Target, a DUF86 domain-containing protein from Euryarchaeota: MIHTHPIRSEKIRFLLSEIDLSLSIIQDNLPVTDDYDEFINLGLLKDGLYKRLEYILQSIFDICAILNRDLKLGVPMNDDDIIGNLVKSGYLDPEMGELLKDMKGLRNILVHQYGKINDVLVFDVLKTQLNDISAISEHLNRIISTNHS

Starting antibody Fv: VH: EVQLVESGGALVQPGRSLRLSCAASGFTFSSYYMHWVRQAPGKGLEWVSGIHRSGSVTGYADSVKGRFTISRDNAKNSLYLQVNSLRAEDTALYYCVKRLLLVLRLSREGEEYAYWGQGTLVTVSS VL: DIVMTQFPLSLPVTPGEPASISCRSSQSLGEGDAIIFFDWYLQKPGQSPQLLIYLVYRRASGVPDRFSGSGSGTDFTLKISRVEAEDVGVYYCMQFNDDLTFGQGTRLEIK

Co-folded model of the target and the binder:
Amino acid sequence: MIHTHPIRSEKIRFLLSEIDLSLSIIQDNLPVTDDYDEFINLGLLKDGLYKRLEYILQSIFDICAILNRDLKLGVPMNDDDIIGNLVKSGYLDPEMGELLKDMKGLRNILVHQYGKINDVLVFDVLKTQLNDISAISEHLNRIISTNHS
Amino acid sequence: EVQLVESGGALVQPGRSLRLSCAASGFTFSSYYMHWVRQAPGKGLEWVSGIHRSGSVTGYADSVKGRFTISRDNAKNSLYLQVNSLRAEDTALYYCVKRLLLVLRLSREGEEYAYWGQGTLVTVSS
Amino acid sequence: DIVMTQFPLSLPVTPGEPASISCRSSQSLGEGDAIIFFDWYLQKPGQSPQLLIYLVYRRASGVPDRFSGSGSGTDFTLKISRVEAEDVGVYYCMQFNDDLTFGQGTRLEIK
């Protein structure tokens, strides 16, 4: 039986709403065509899409860090500890833990922004994998909802 | 089931050209990076060329740059390799390969990340 | 461009015993949080290659848990905890950053 713990649900709900808004902004501004050449030539719009995606990822990890502290899951040394504590405690299933590890990799791609392959990978995420990002947001929202009932 | 069926391999003289084809079925072709990989008789694997799922980004091994051209037709579920100015060292079994390249992998659970056809044989001999 | 070097090139094993295959890249494929585009493939006698392990450690569908992959930087390892007769074939490592390069192959045989 898991005891209810006080969590900063208002802060977490704000971050979740920022994630949802940012996903909506990306979807509204992403070219409808599946044309990489069109994408790479978007100029400032591409920079904006990259920054919105980076912000989504940081917001997800901020929520996970808040949950680690407020649920007293231990003192994490890094993002891997944050993920591991949530999976070990049962708040995240192992599938979601693996998805968060993938998101660490994506953040690394966005930060370095070098090489043609990195731009191709980010294009593919934006065109085909936004639902994977939404899945994390939905899962985190369920953690908040369960811990208030 | 996934199928990749290569064709177009032949016995040809040096300097000639061939067009290799790969017919794909059993999966959403337009979602996958596609590659040509070759294997000379009794030898290891050598990547030849690759193409993005949309067709707009390509790559080539140094040994074939300027001579080989990869293309795809997503409406026909087909991958192609135009092989020009053939040399004896191009003699090999040419495989059509699909490879799923995903950054976020959860929603693709159970999907076959890579699959190889049976190959089509190109022999370049005088 | 990136040279992949496997050892051993020939690996005779007794069924039921462990086996280990190493692959070294001529330059780092990534550290820390980097995504490392590195696969292991198995080519059984008379067959096309099949994906065994993708992205260093992830088992492909249908691959038994006696196969495991590990590594980072320049050094990667495939381990088989208990070799079975069906594991006979040539094992290739592959990196796929900008282009793809394969290792030269390790032939696993039953002694």

Binder residues carry H: or L: for the heavy or light chain, unprefixed residues are the target's, and numbering is sequential along each chain. The site was largely helical, with acidic residues bordering a nonpolar patch. CDR-H3 lay across Leu99, Leu106, Leu121 and Val125, CDR-H2 met Asp34, Tyr36, Val120 and Asp124, and the light chain reached Asp102, Lys104 and Ile109. All structures and outcomes here are model predictions, untested by experiment.

Variant 1, H:L106Y with H:R108Q in CDR-H3, was likely a poorer binder than the starting design. The tyrosine kept the leucine's contacts with Glu95 and Leu99 and added Met96, while position 108 lost its faint touch on the target. Nearby, H:Val103 left Leu106 and Val125, suggesting that the loop sat less snugly.

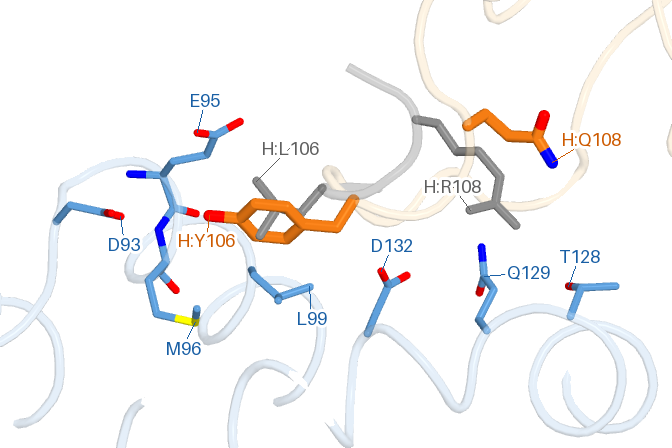
H:L106Y and H:R108Q near Glu95, Leu99 and Asp132, with old side chains gray, new ones orange and target residues blue. Only one of the repeated predictions is pictured each time, with dashes for its possible hydrogen bonds; some don't hold up in repeat predictions, and the text doesn't count them.

Against the starting design, still the working design, H:V57T with L:F37D likely lost heavily on binding. No reliable pose emerged. H:Val57 had rested against Tyr36, Lys116 and Val120, and L:Phe37 against Leu121, so both swaps put polar groups where nonpolar ones had served.

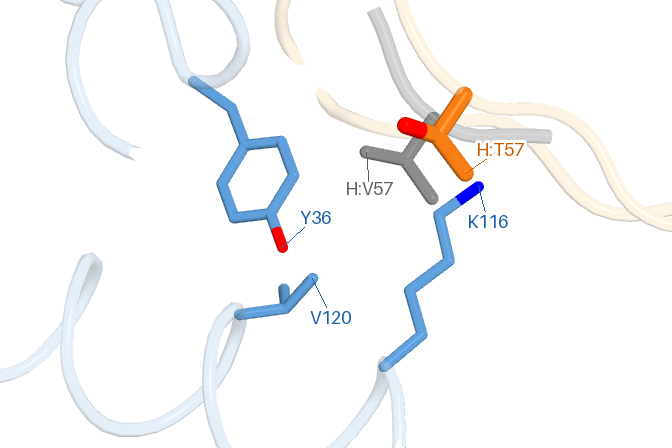
H:V57T laid onto the earlier pose, beside Tyr36, Lys116 and Val120.

Together, H:S56G, H:L101W and H:S107P were expected to lower affinity. Tryptophan met Leu121 just as leucine had, and glycine gave up a marginal contact. Proline, lacking a hydroxyl, dropped the serine's hydrogen bond to Asp132. A new bond from L:Tyr57 to Glu98 apparently did not compensate.

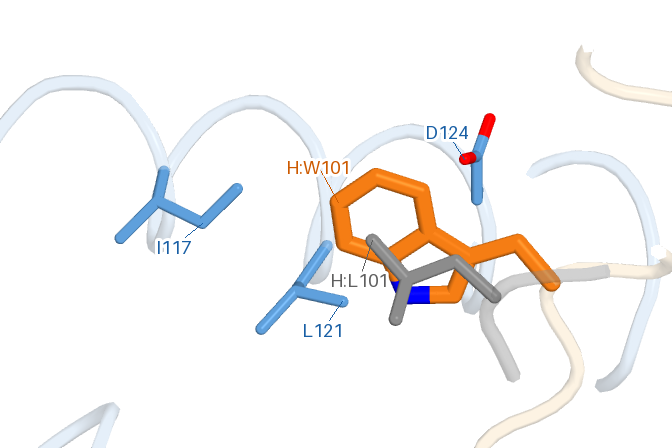
H:L101W near Ile117, Leu121 and Asp124.

Variant 4, H:Y33W with H:L104F, was likely a better binder and became the working design. In CDR-H1, tryptophan traded a hydrogen bond to Asp124 for packing against Ile117. In CDR-H3, phenylalanine kept the leucine's contacts, including Leu99, Met103 and Ile133, and also reached Leu106 and Val125. The ring plausibly filled this nonpolar pocket better, though either swap could have helped.

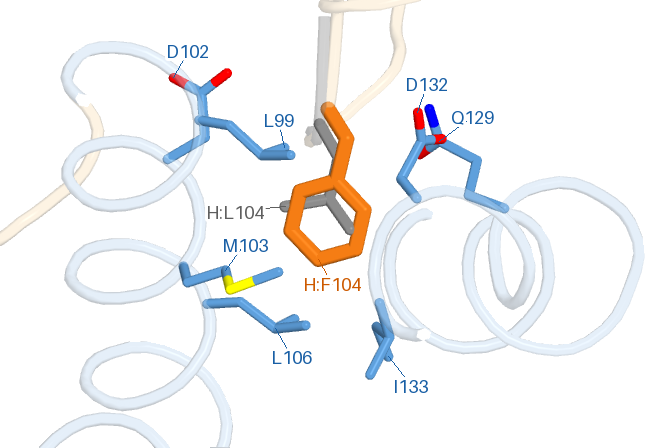
H:L104F among Leu99, Met103, Leu106 and Ile133.

Against this new working design, H:R53M, H:S56D and H:S107A likely lost badly on binding, and the pose became uncertain. Methionine could not replace the salt bridges from H:Arg53 in CDR-H2 to Asp34 and Asp124. The new aspartate may also have been repelled by Asp35 and Asp37, while H:Ser107 had by now only grazed Asp132.

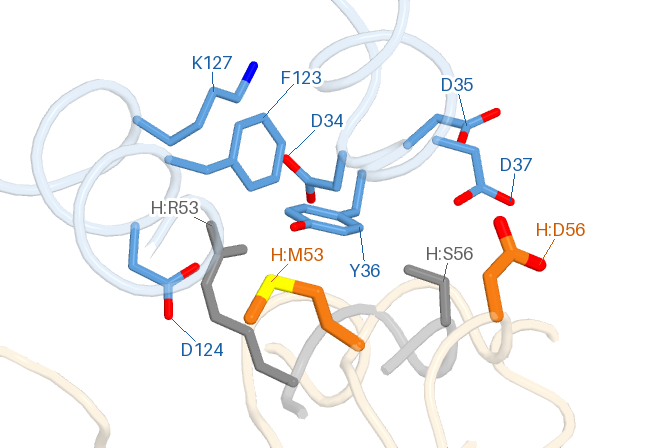
H:R53M and H:S56D near Asp34, Asp35, Asp37 and Asp124.

The swaps H:L106N, H:S107K and L:D33E were expected to reduce affinity. Asparagine gave up the leucine's packing on Glu95, Met96 and Leu99, and lysine only brushed Glu95. In CDR-L1, glutamate hydrogen-bonded to Asn108 but lost the salt bridge to Lys104 and remained near the like-charged Asp79.

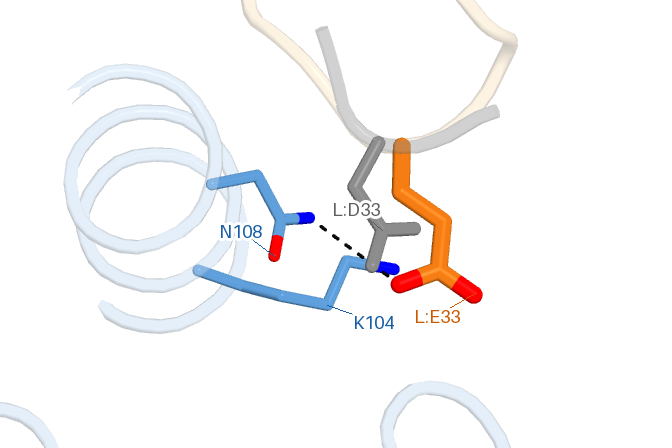
L:D33E beside Lys104 and Asn108.

Variant 7, H:R53E with H:L101Y, was likely a much poorer binder, with no dependable pose. Glutamate put a negative charge where arginine had paired with Asp34 and Asp124, probably turning attraction into repulsion. Tyrosine replaced a leucine nestled against Ile117 and Leu121.

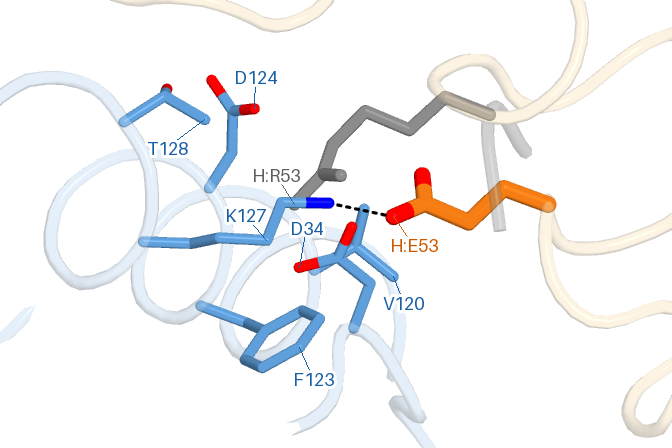
H:R53E near Asp34, Asp124 and Lys127.

Against the working design, H:S56W, H:F104R and L:N97T likely lost by a wide margin on binding. Arginine formed a salt bridge with Asp102 but abandoned Met103, Leu106, Val125 and Ile133, suggesting that a charge pair could not repay an emptied pocket. Tryptophan leaned on Asp35, and the light-chain position still only skimmed Ile117.

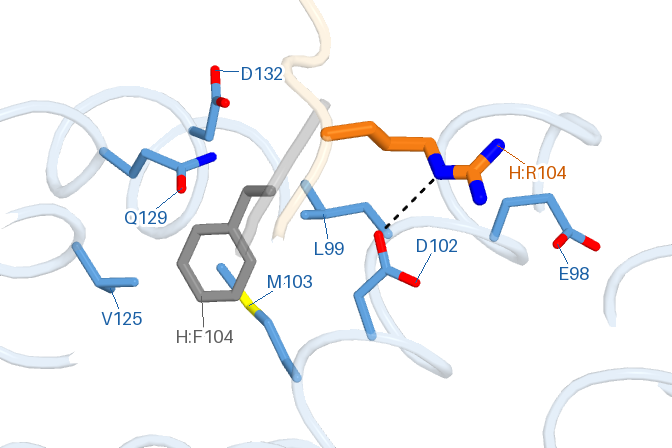
H:F104R near Glu98, Leu99, Asp102 and Met103.

Combining H:H52M, H:S54T and L:D33Y was expected to weaken binding. Methionine kept Val120 and Phe123 and added Tyr36, but lost the histidine's hydrogen bond to Asp124. Threonine made only glancing contact. Tyrosine removed both the like-charge pairing with Asp79 and Asp80 and the salt bridge to Lys104. Elsewhere, H:Val103 lost its backbone bond to Gln129.

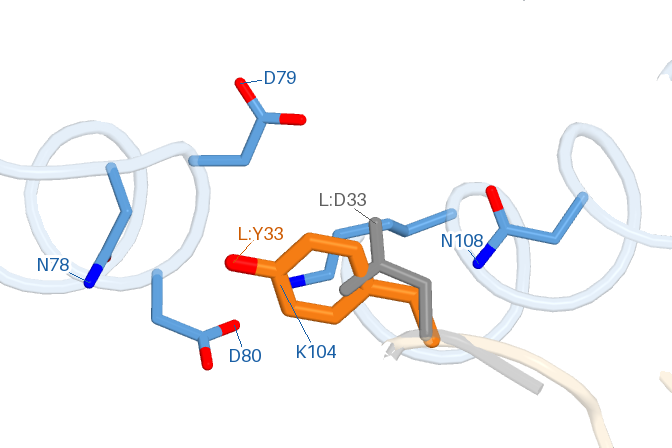
L:D33Y near Asp79, Asp80, Lys104 and Asn108.

Variant 10, H:S54Y with H:S56I, was likely a far weaker binder and could not be placed reliably. Both CDR-H2 serines had sat lightly against the stretch from Asp34 to Asp37. Bulky replacements may have crowded it, though no contacts were available to confirm this.

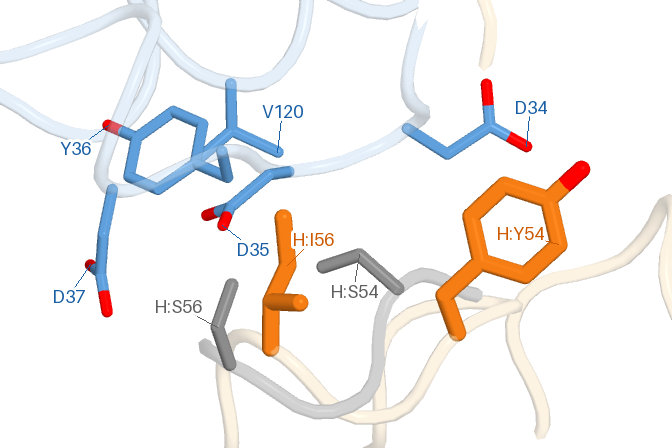
H:S54Y and H:S56I beside Asp34, Asp35, Tyr36 and Asp37.

Against the working design, H:R53E, H:V103H and H:F104Y likely lost heavily on binding, leaving no trustworthy pose. Besides the charge reversal, the swaps brought polar groups to positions that had faced Leu106 and Val125. Their separate costs could not be told apart.

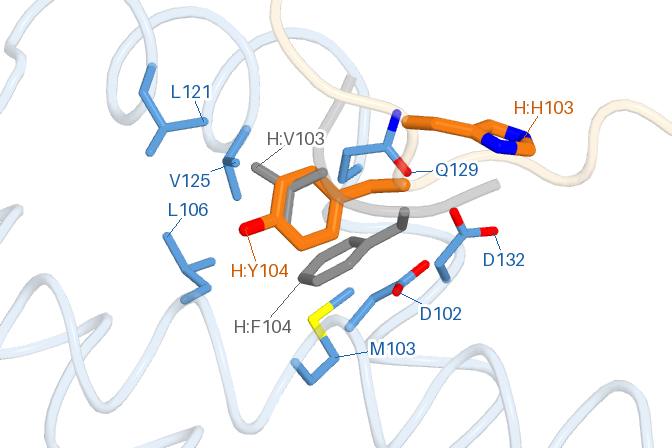
H:V103H and H:F104Y near Leu106, Leu121, Val125 and Gln129.

The pair H:R53K and L:R58K was expected to lower affinity sharply, although both swaps conserved charge. H:Lys53 formed no salt bridge with Asp34 or Asp124, and L:Lys58 in CDR-L2 lost those with Glu98 and Asp102. Arginine's longer reach and broad guanidinium group seemingly mattered at one or both sites.

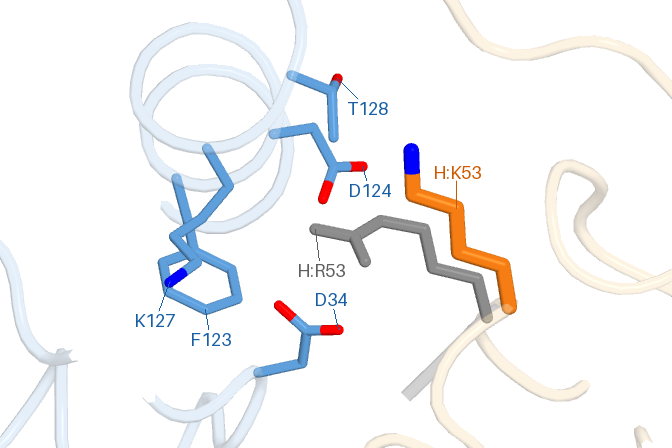
H:R53K near Asp34, Asp124 and Thr128.

Variant 13, H:R53K with H:S56I, was likely a much poorer binder, and its placement was unresolved. It again removed the arginine bridging Asp34 and Asp124 and added bulk beside Tyr36, so either swap could have been responsible.

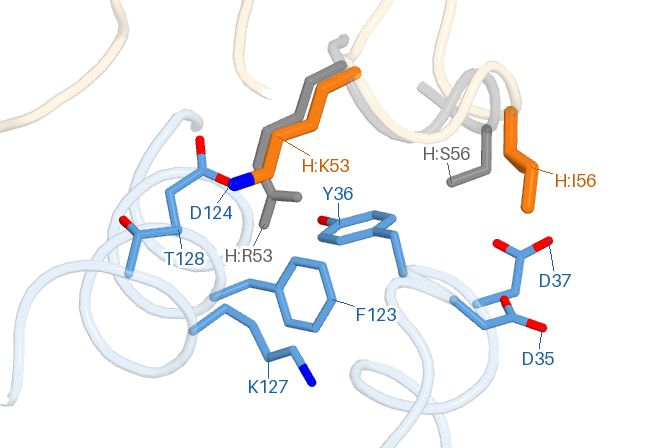
H:R53K and H:S56I near Tyr36, Asp37 and Asp124.

Against the working design, H:V103T with H:L106V likely lost considerably on binding. Threonine, though valine's size, hydrogen-bonded to Asp102 instead of packing on Leu106, Leu121 and Val125. The shorter H:Val106 kept Leu99 and gained Ala135 but left Glu95 and Met96. H:Phe104 also lost its backbone bond to Gln129, suggesting a shifted loop.

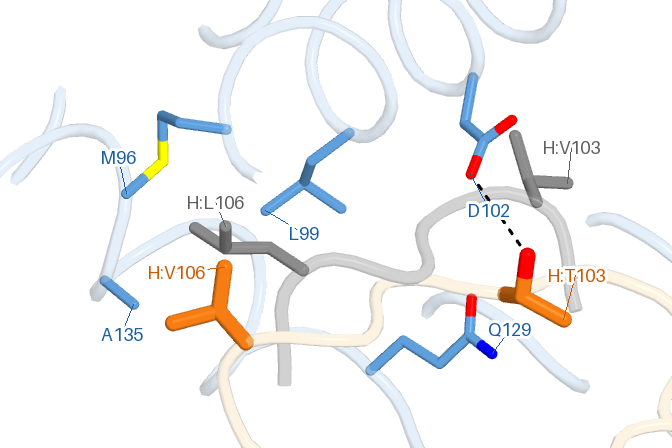
H:V103T and H:L106V near Leu99, Asp102 and Gln129, with the old binder laid onto the new pose.

Together, H:R53S and L:D98M were expected to cut affinity substantially. Methionine in CDR-L3 settled against Lys116 and Ile117, which aspartate had hardly reached. Serine, however, was too short to do more than brush Asp124, and the lost salt bridges probably outweighed that packing.

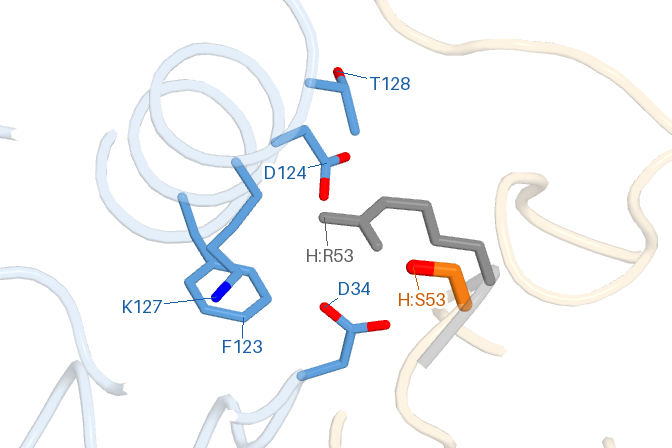
H:R53S near Asp34, Phe123 and Asp124.

Variant 16, H:L102V with H:L106R, was likely a better binder and became the working design. Valine kept Gln129 but let go of Asp124. Arginine still lay along Glu95 and Leu99 while adding salt bridges to Glu95 and Asp132. Tyrosine, asparagine and valine could not offer that charge, making it a plausible, though not isolated, source of the gain.

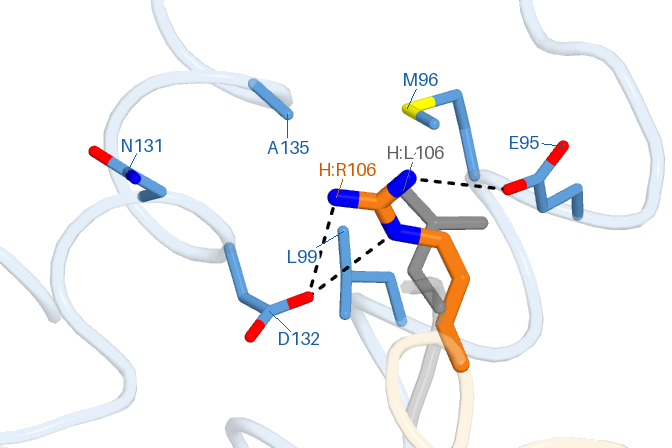
H:L106R near Glu95, Leu99 and Asp132.

Against that working design, H:S54T, H:E109K and L:D33R likely won on binding, and all were kept. Threonine packed against Asp34, though the same swap had appeared in an earlier losing variant. L:Arg33 gave up Lys104 and Asn108 but ended the like-charge pairing with Asp80. Neither it nor H:Lys109 held a steady contact, so contacts explained little. Extra positive charge may have suited the acidic surface.

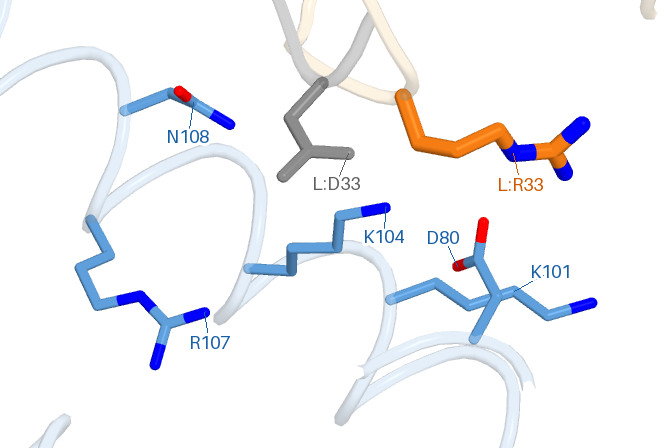
L:D33R near Asp80, Lys104 and Asn108.

This was the best design overall, with a confidently modelled interface and far better predicted binding than the start. It carried H:Y33W, H:S54T, H:L102V, H:L104F, H:L106R, H:E109K and L:D33R.

Final sequence: VH: EVQLVESGGALVQPGRSLRLSCAASGFTFSSYWMHWVRQAPGKGLEWVSGIHRTGSVTGYADSVKGRFTISRDNAKNSLYLQVNSLRAEDTALYYCVKRLLVVFRRSRKGEEYAYWGQGTLVTVSS VL: DIVMTQFPLSLPVTPGEPASISCRSSQSLGEGRAIIFFDWYLQKPGQSPQLLIYLVYRRASGVPDRFSGSGSGTDFTLKISRVEAEDVGVYYCMQFNDDLTFGQGTRLEIK

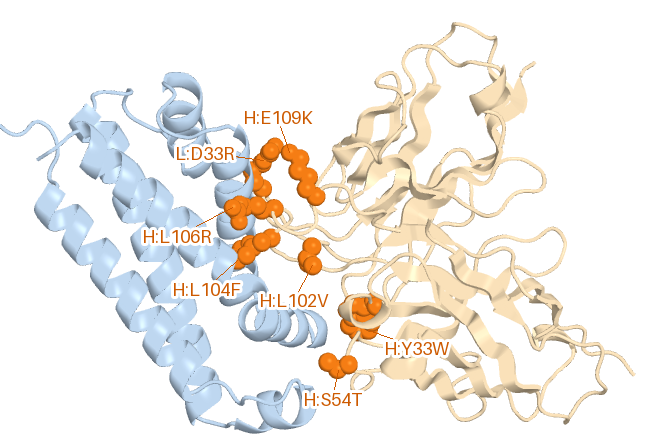
The final complex, with the target pale blue, the binder pale orange and side chains changed from the start as orange spheres.

For this target, the predictions favored a nonpolar core ringed by arginines. The core wanted H:Phe104 in the pocket lined by Leu99, Met103, Leu106, Val125 and Ile133, with H:Val103 beside it. H:Leu101 and L:Phe37 covered Leu121, H:Val57 covered Val120, and H:His52 supplied a hydrogen bond to Asp124. Around them, H:Arg53 paired with Asp34 and Asp124, H:Arg105 with Glu98 and Asp102, H:Arg106 with Glu95 and Asp132, and L:Arg58 with Glu98.

The predictions most consistently disfavored replacing H:Arg53, even with lysine. They also argued against polar or charged side chains in the core, aromatics at H:101, and departing from serine at H:56. Since swaps always came in groups, these preferences remained inferences rather than effects of single residues.